The target was a Barstar family protein from Streptomyces, or possibly one domain of it: MAHKFVIVSHDAVPDILGSAEIQNIPALTVSTKGRVDRQAFFAAVGESLPLDPPLESSRSWDALADSLWEGLHRMRVPRLILVWTDAGSAKAEHKQDFQHALWVLRDLAEELSDARSAVGEPTELSVYVAVDAEDEPITRRLLHHP

The starting design was a 74-residue minibinder: QELFSLEDFQEAAARFRISPESLIRRVRRRYLRRRRRSGDGEGLSERETVRLFREAVRDVLEDLAEEAEARAAA

In silico complex, binder last:
Amino acid sequence: MAHKFVIVSHDAVPDILGSAEIQNIPALTVSTKGRVDRQAFFAAVGESLPLDPPLESSRSWDALADSLWEGLHRMRVPRLILVWTDAGSAKAEHKQDFQHALWVLRDLAEELSDARSAVGEPTELSVYVAVDAEDEPITRRLLHHP
Amino acid sequence: QELFSLEDFQEAAARFRISPESLIRRVRRRYLRRRRRSGDGEGLSERETVRLFREAVRDVLEDLAEEAEARAAA
Repeated sequence: MAHKFVIVSHDAVPDILGSAEIQNIPALTVSTKGRVDRQAFFAAVGESLPLDPPLESSRSWDALADSLWEGLHRMRVPRLILVWTDAGSAKAEHKQDFQHALWVLRDLAEELSDARSAVGEPTELSVYVAVDAEDEPITRRLLHHP
Repeated sequence: QELFSLEDFQEAAARFRISPESLIRRVRRRYLRRRRRSGDGEGLSERETVRLFREAVRDVLEDLAEEAEARAAA
């Protein structure tokens, strides 16, 4: 597979970024400072990642996914790494928001690599979401629950 | 007449100030997401395919309209 989406522990982040630097692969980071609610994710993405167009609303996950796809595609790079450095735990109050954020990023990796959708060349996007090591199993389970 | 003719796409793209190609990409991605999330395993009927496409078009246009309204209020 040319793209991937992986849940990792915080301890893996330096190795991921160091490997990208050695391989000369562009790397972008997103920080929500331990939050996983919708407003925190939309704000962090808007501050740290290219959105085309920028968004004034934070109500539609699909609108965010669309703008982010266009913004990353316009970077015109063959390979790209995205690290969410500090996702929090899947607490009940924000569980659905965290799930939707994870789905946006997973689907983005697949959709950017799809040559049928690219006007230019596709981008092989690797996404890493960093959580506490104890939260990795719960986060993976959340990703797969409809 | 359904909302997804070529002329309808060109008019919507102009209204929301995006290229027709960008609008088509948004609809296609939205359709594929819906198809994937519907648990489609084995082939969808033609009727189900048309329904998912129509829903994708509606949702994309609703999102574009909402963003335009939010931008005007800012």

The site on the target was rich in acidic residues, including Asp62, Asp66, Glu70, Asp107 and Glu111. Trp69 and Trp103 offered aromatic surface, and a loop bearing Pro53, Pro54 and Leu55 offered a nonpolar patch. The binder's second helix faced the acids with a row of arginines, while its third helix met the loop. All structures and binding effects described here were computed, not measured. Each mutant was built on the running best, initially the starting design, and its replacements were kept only if predicted binding improved.

Introduced into this binder, histidine in place of Arg25, tryptophan in place of Arg33 and asparagine in place of Glu66 were a large setback for predicted binding. All three original residues had formed salt bridges: Arg25 with target Glu70, Arg33 with target Asp62 and Glu111, and Glu66 with target Arg59. Losing these may have mattered, but the mutant could not be placed reliably on the target.

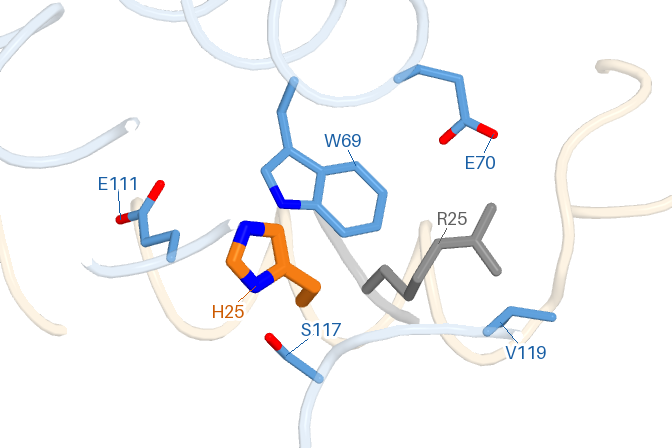
Histidine (orange) in place of binder Arg25 (gray), with target residues including Trp69, Glu70 and Val119 in blue. Each close-up shows one of several predicted models, with close polar atoms joined by dashes; the text counts only contacts that most of the models share.

Next came lysine in place of Arg30 and serine in place of Ala74; relative to the running best, predicted binding deteriorated. Arg30 had bridged to target Asp62 and Asp66, whereas lysine held only Asp62, perhaps because its compact charged group spans two acids less easily. Binder position 74 only grazed the target either way.

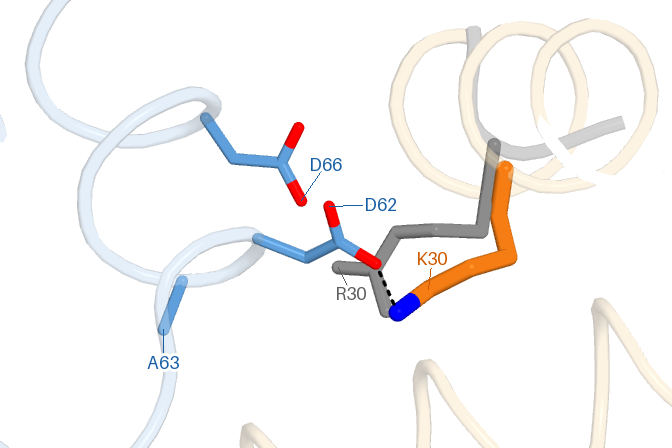
Lysine in place of binder Arg30, beside target Asp62, Ala63 and Asp66.

Here lysine in place of Arg26 and glutamate in place of Asp63 kept modelled binding about steady. Lysine preserved the salt bridge to target Asp66 but not the packing. Glutamate lost the hydrogen bond to target Ser60 and approached the like-charged Asp66. Contacts shifted elsewhere too, and a new salt bridge from binder Arg34 to target Asp62 may have helped offset the losses.

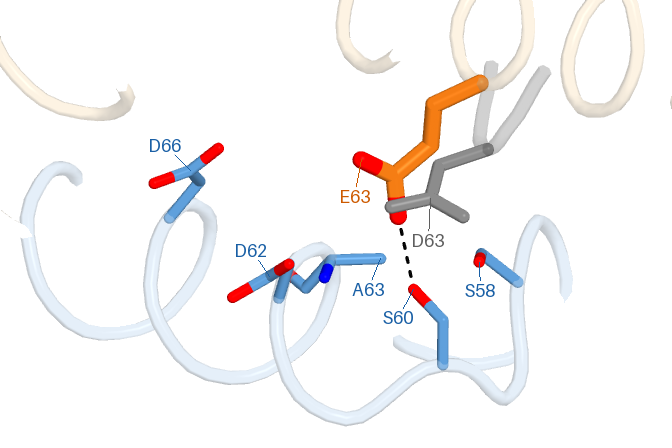
Glutamate in place of binder Asp63, near target Ser60, Ala63 and Asp66.

Our calculations indicated that tyrosine in place of Arg33 and valine in place of Ala74 strongly disfavored complex formation. No dependable bound structure emerged. Tyrosine is uncharged and could not reproduce the arginine's salt bridges to target Asp62 and Glu111, a plausible cause, although the valine's part was not tested separately.

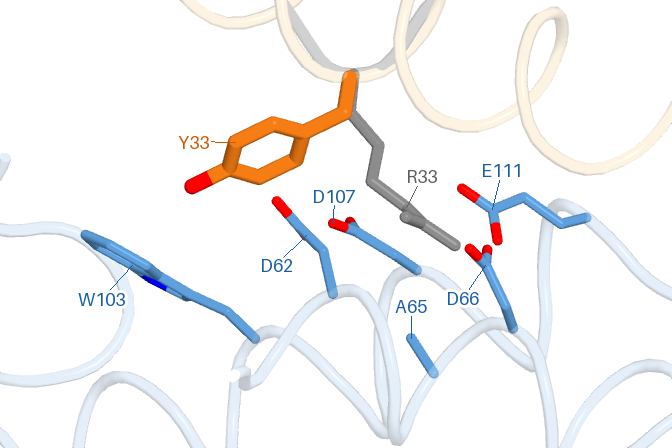
Tyrosine in place of binder Arg33, overlaid on the earlier design's pose near target Asp62, Asp66 and Glu111.

Should the binder carry lysine in place of Arg37, alanine in place of Glu67 and methionine in place of Arg71, its affinity was predicted to hold roughly steady. Lysine gave up the salt bridge to target Asp107 but also escaped the nearby positive charge of target Arg106. Alanine exchanged glutamate's loop contacts, including backbone hydrogen bonds, for contact with target Pro53, while methionine only brushed target Pro54. Gains and losses may have balanced.

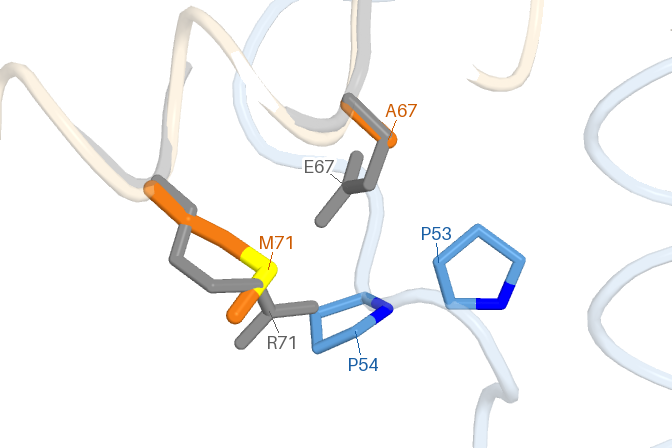
Alanine and methionine in place of binder Glu67 and Arg71, near target Pro53 and Pro54, with the old binder overlaid on the new pose.

Introduced together, methionine in place of Arg28 and serine in place of Ala70 were a setback for computed binding. Arg28 had paired with target Asp114, despite lying near target Arg116, whereas Ala70 had hardly met the target. The missing charge was the likelier culprit, but the mutant's placement was too uncertain to tell.

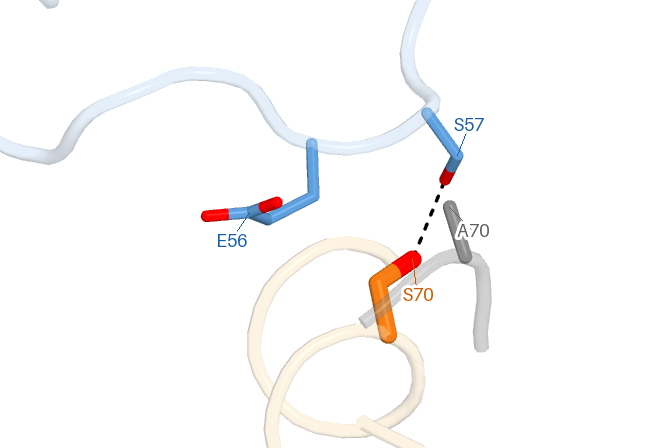
Serine in place of binder Ala70, beside target Glu56 and Ser57.

The next mutant had glutamate in place of Arg28 and arginine in place of Glu67; against the running best, predicted binding weakened. Both replacements reversed a charge, one opposite target Asp114 and the other against the target loop. Repulsion from Asp114 was conceivable, though there was no trustworthy structure in which to check it.

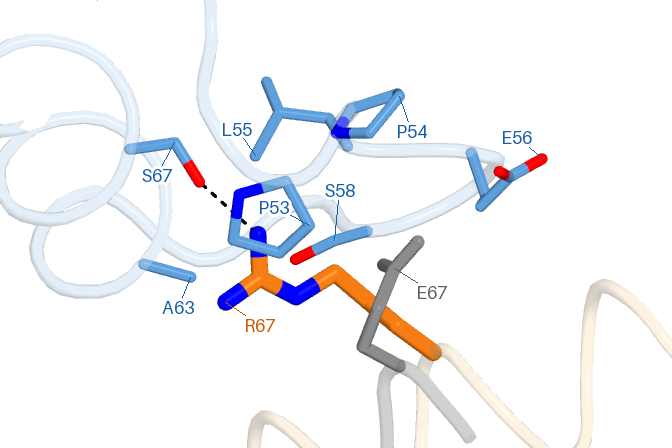
Arginine in place of binder Glu67, near target Pro53, Leu55 and Glu56.

Here phenylalanine in place of Glu67 and tyrosine in place of Arg71 lowered predicted binding. Glu67 had hydrogen-bonded to the backbone of target Glu56 and Ser57, which a phenylalanine side chain cannot do, and Arg71 had only skimmed that loop. The rings may have fitted poorly, but their contacts could not be established.

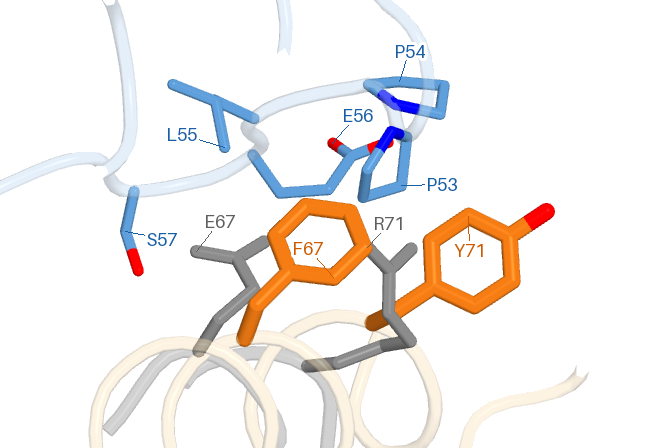
Phenylalanine and tyrosine in place of binder Glu67 and Arg71, along the target loop from Pro53 to Ser57.

Our calculations indicated that glutamine in place of Ser22 and isoleucine in place of Glu67 strongly favored complex formation. The longer glutamine rested against target Glu70, which serine had scarcely reached. Isoleucine kept the contact with target Leu55, presumably suiting that nonpolar side chain better than a charged residue had. Binder Arg26 and Glu66 also gained hydrogen bonds, although Glu66 lost its salt bridge to target Arg59. Neither replacement could be credited alone, and both entered the running best.

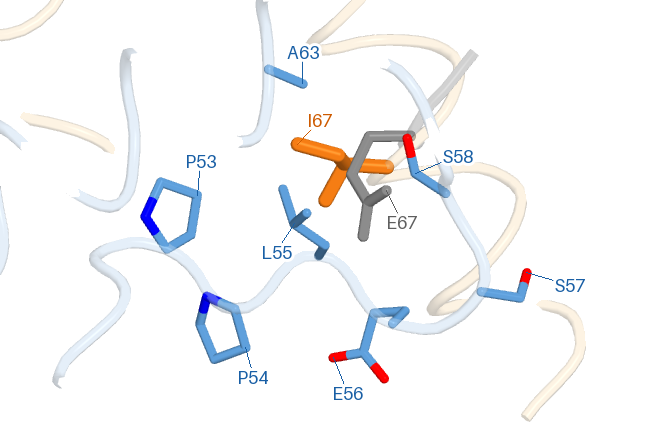
Isoleucine in place of binder Glu67, near target Pro53, Leu55 and Glu56.

Should this binder carry glutamate in place of Asp63 and histidine in place of Ala70, its affinity was expected to fall. Glutamate again lost the hydrogen bond to target Ser60, now lying near both target Asp62 and Asp66. Histidine spread along the target loop, while binder Glu66 lost hold of target Ser58. Since the same glutamate had been tolerated earlier, any cost from repulsion seemed to depend on its surroundings.

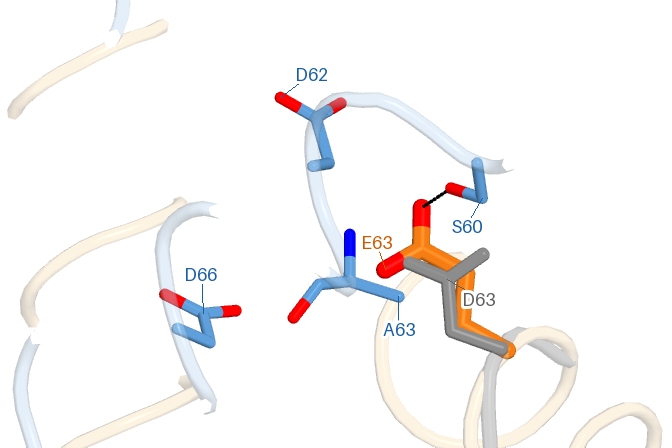
Glutamate in place of binder Asp63, among target Ser60, Asp62, Ala63 and Asp66.

Introduced into the running best, methionine in place of Arg29 and tyrosine in place of Asp63 set modelled binding back. Methionine still lay against target Trp69 but forfeited salt bridges to target Asp66 and Glu70. Tyrosine hydrogen-bonded to target Ser67 instead of Ser60. The whole binder shifted, and its Gln22 and Arg25 lost contacts with target Glu70, so the cost may have been widely spread.

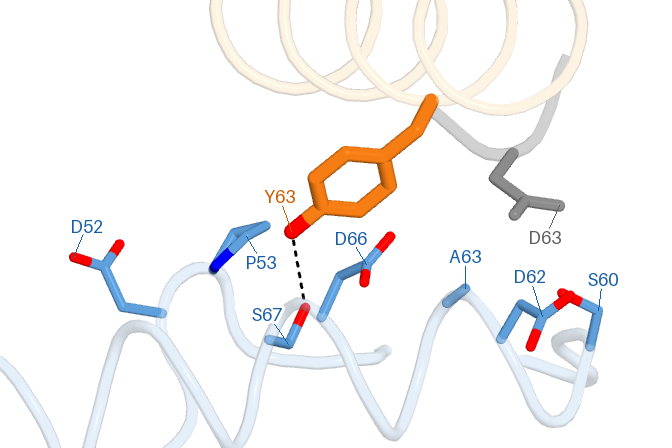
Tyrosine in place of binder Asp63, near target Ser60, Ala63, Asp66 and Ser67.

Then came glutamate in place of Arg28 and glutamine in place of Ile67; relative to the running best, predicted binding deteriorated sharply. Arg28 had only lightly touched the target in this design, and glutamate found no lasting partner. Glutamine still met target Leu55, though with a polar side chain, and binder Arg29 lost its salt bridge to target Glu70. Adding negative charge near an acidic site may have hurt, but the contacts did not fully explain so large a drop.

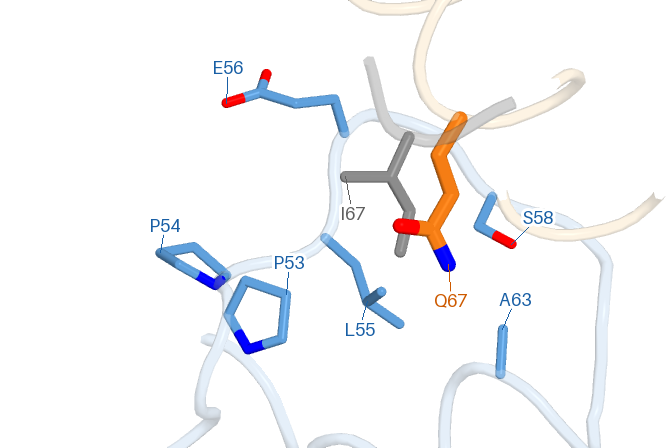
Glutamine in place of binder Ile67, near target Pro53, Leu55 and Glu56.

Here isoleucine in place of Arg26, with alanines in place of Val60 and Glu69, raised predicted binding. Isoleucine stayed against target Asp66 but surrendered that salt bridge, along with hydrogen bonds to target Ser67 and the Asp52 backbone. Binder Gln22 took up a bond to that backbone, and binder Arg29 settled against target Glu111, possibly compensating. Binder positions 60 and 69 had no stable target contact, though alanine can favor a helix. All three replacements were carried forward.

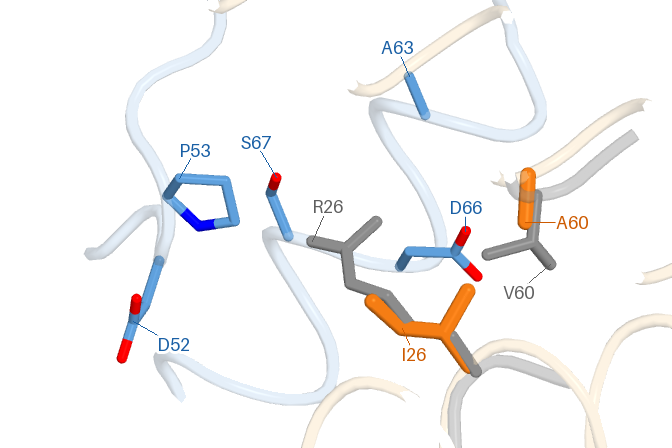
Isoleucine and alanine in place of binder Arg26 and Val60, shown with target Asp52, Asp66 and Ser67.

Our calculations indicated that valine in place of Gln22 and glutamate in place of Ile26 disfavored complex formation. Valine lost glutamine's contacts with target Asp52 and Glu70, and glutamate put a negative charge against target Asp66. Either change could have outweighed the salt bridges that binder Arg33 and Arg34 gained with target Asp62.

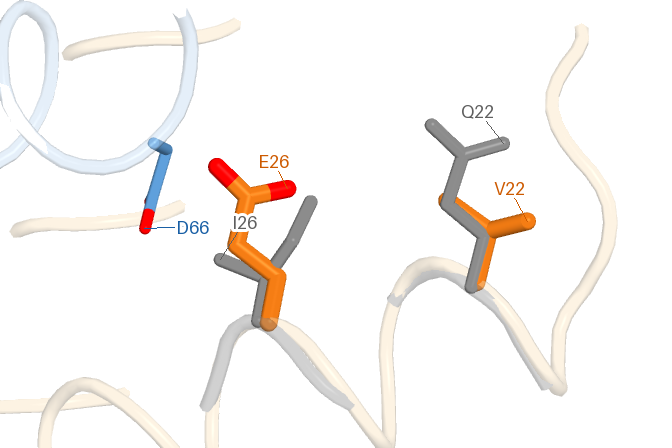
Valine and glutamate in place of binder Gln22 and Ile26, with target Asp66 and the old binder overlaid on the new pose.

Should the binder carry serine in place of Gln1 and lysine in place of Thr49, its affinity was predicted to stay about the same. Neither position engaged the target consistently before or after, which fitted the result, although binder Arg33 lost a salt bridge to target Asp66.

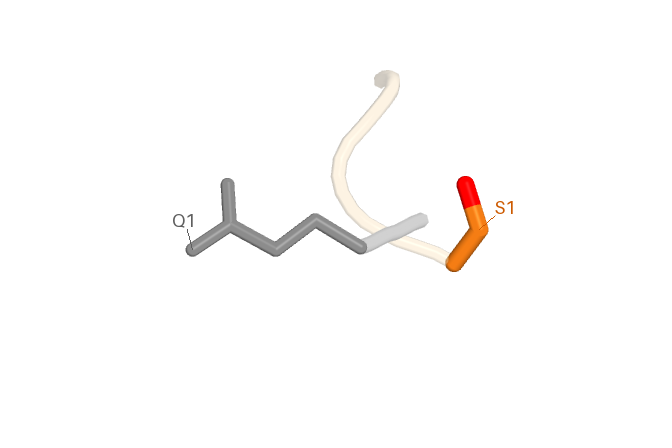
Serine in place of binder Gln1, with no target residue close enough to draw.

Introduced into this binder, arginine in place of Glu2 and glycine in place of Arg25 were an improvement for predicted binding. Arg25 had leaned on target Trp69 and paired with target Glu70, but had also sat near the like-charged target Arg74. Neither new residue held a target contact, while binder Gln22 gained a hydrogen bond to target Glu70 and binder Arg33 a salt bridge to target Asp62. Relieved repulsion or long-range attraction from Arg2 might have contributed. Both replacements joined the running best.

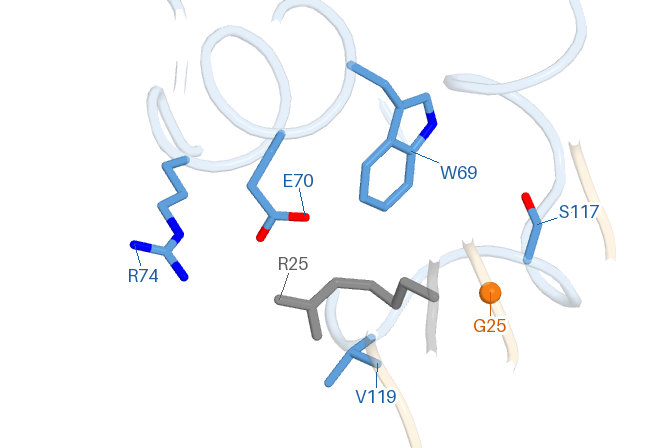
Glycine in place of binder Arg25, near target Trp69, Glu70 and Arg74.

Next came aspartate in place of Arg28 and tryptophan in place of Arg29; relative to the running best, computed binding deteriorated greatly. Arg28 had paired with target Asp114, and Arg29 had lain against target Trp69 and Glu111 while hydrogen-bonding to the backbone of target Ser117. The mutant could not be positioned with confidence, so lost positive charge and added bulk remained only possible explanations.

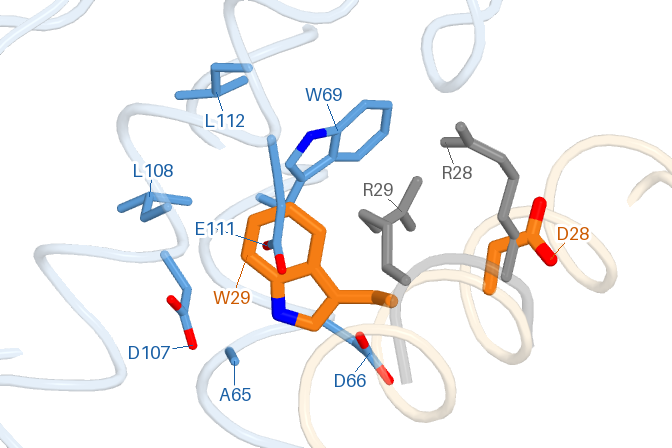
Aspartate and tryptophan in place of binder Arg28 and Arg29, overlaid on the earlier design's pose near target Asp66, Trp69 and Glu111.

The best design overall, predicted to bind far better than the start, had acquired Arg2, Gln22, Gly25, Ile26, Ala60, Ile67 and Ala69: QRLFSLEDFQEAAARFRISPEQLIGIVRRRYLRRRRRSGDGEGLSERETVRLFREAVRDALEDLAEIAAARAAA

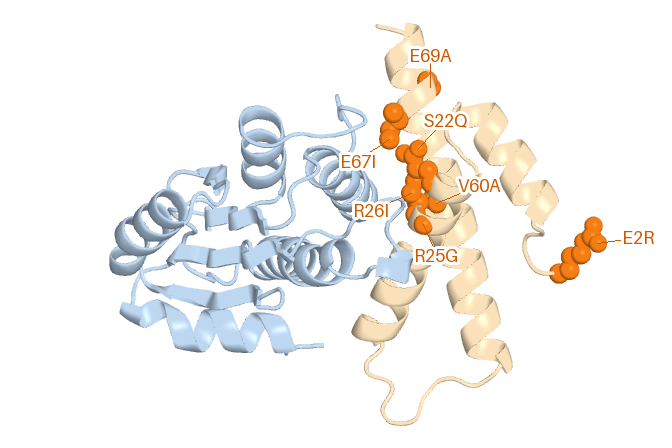
The whole final complex, with the target pale blue, the binder pale orange and side chains that differ from the start as orange spheres.

Taken together, the predictions favored a positively charged second helix facing the target's acids. Binder Arg30, Arg33 and Arg34 between them engaged target Asp62, Asp66 and Glu111, binder Arg36 and Arg37 reached target Asp107, and binder Arg28 paired with target Asp114. Long arginine side chains also supplied packing, as binder Arg29 did against target Trp69. Not every arginine was needed, since the best design had glycine at position 25 and isoleucine at 26.

Around this charged center, the predictions favored a long polar side chain at binder position 22 to reach target Glu70, a short aspartate at 63 to hydrogen-bond with target Ser60, and a branched nonpolar residue at 67 against target Pro53 and Leu55. They went against mutants that replaced binder Arg28, Arg29, Arg30 or Arg33, put an acid at 26 or 28, put tyrosine at 63, or put phenylalanine, arginine or glutamine at 67. Because replacements always came in groups, each of these preferences remained an inference.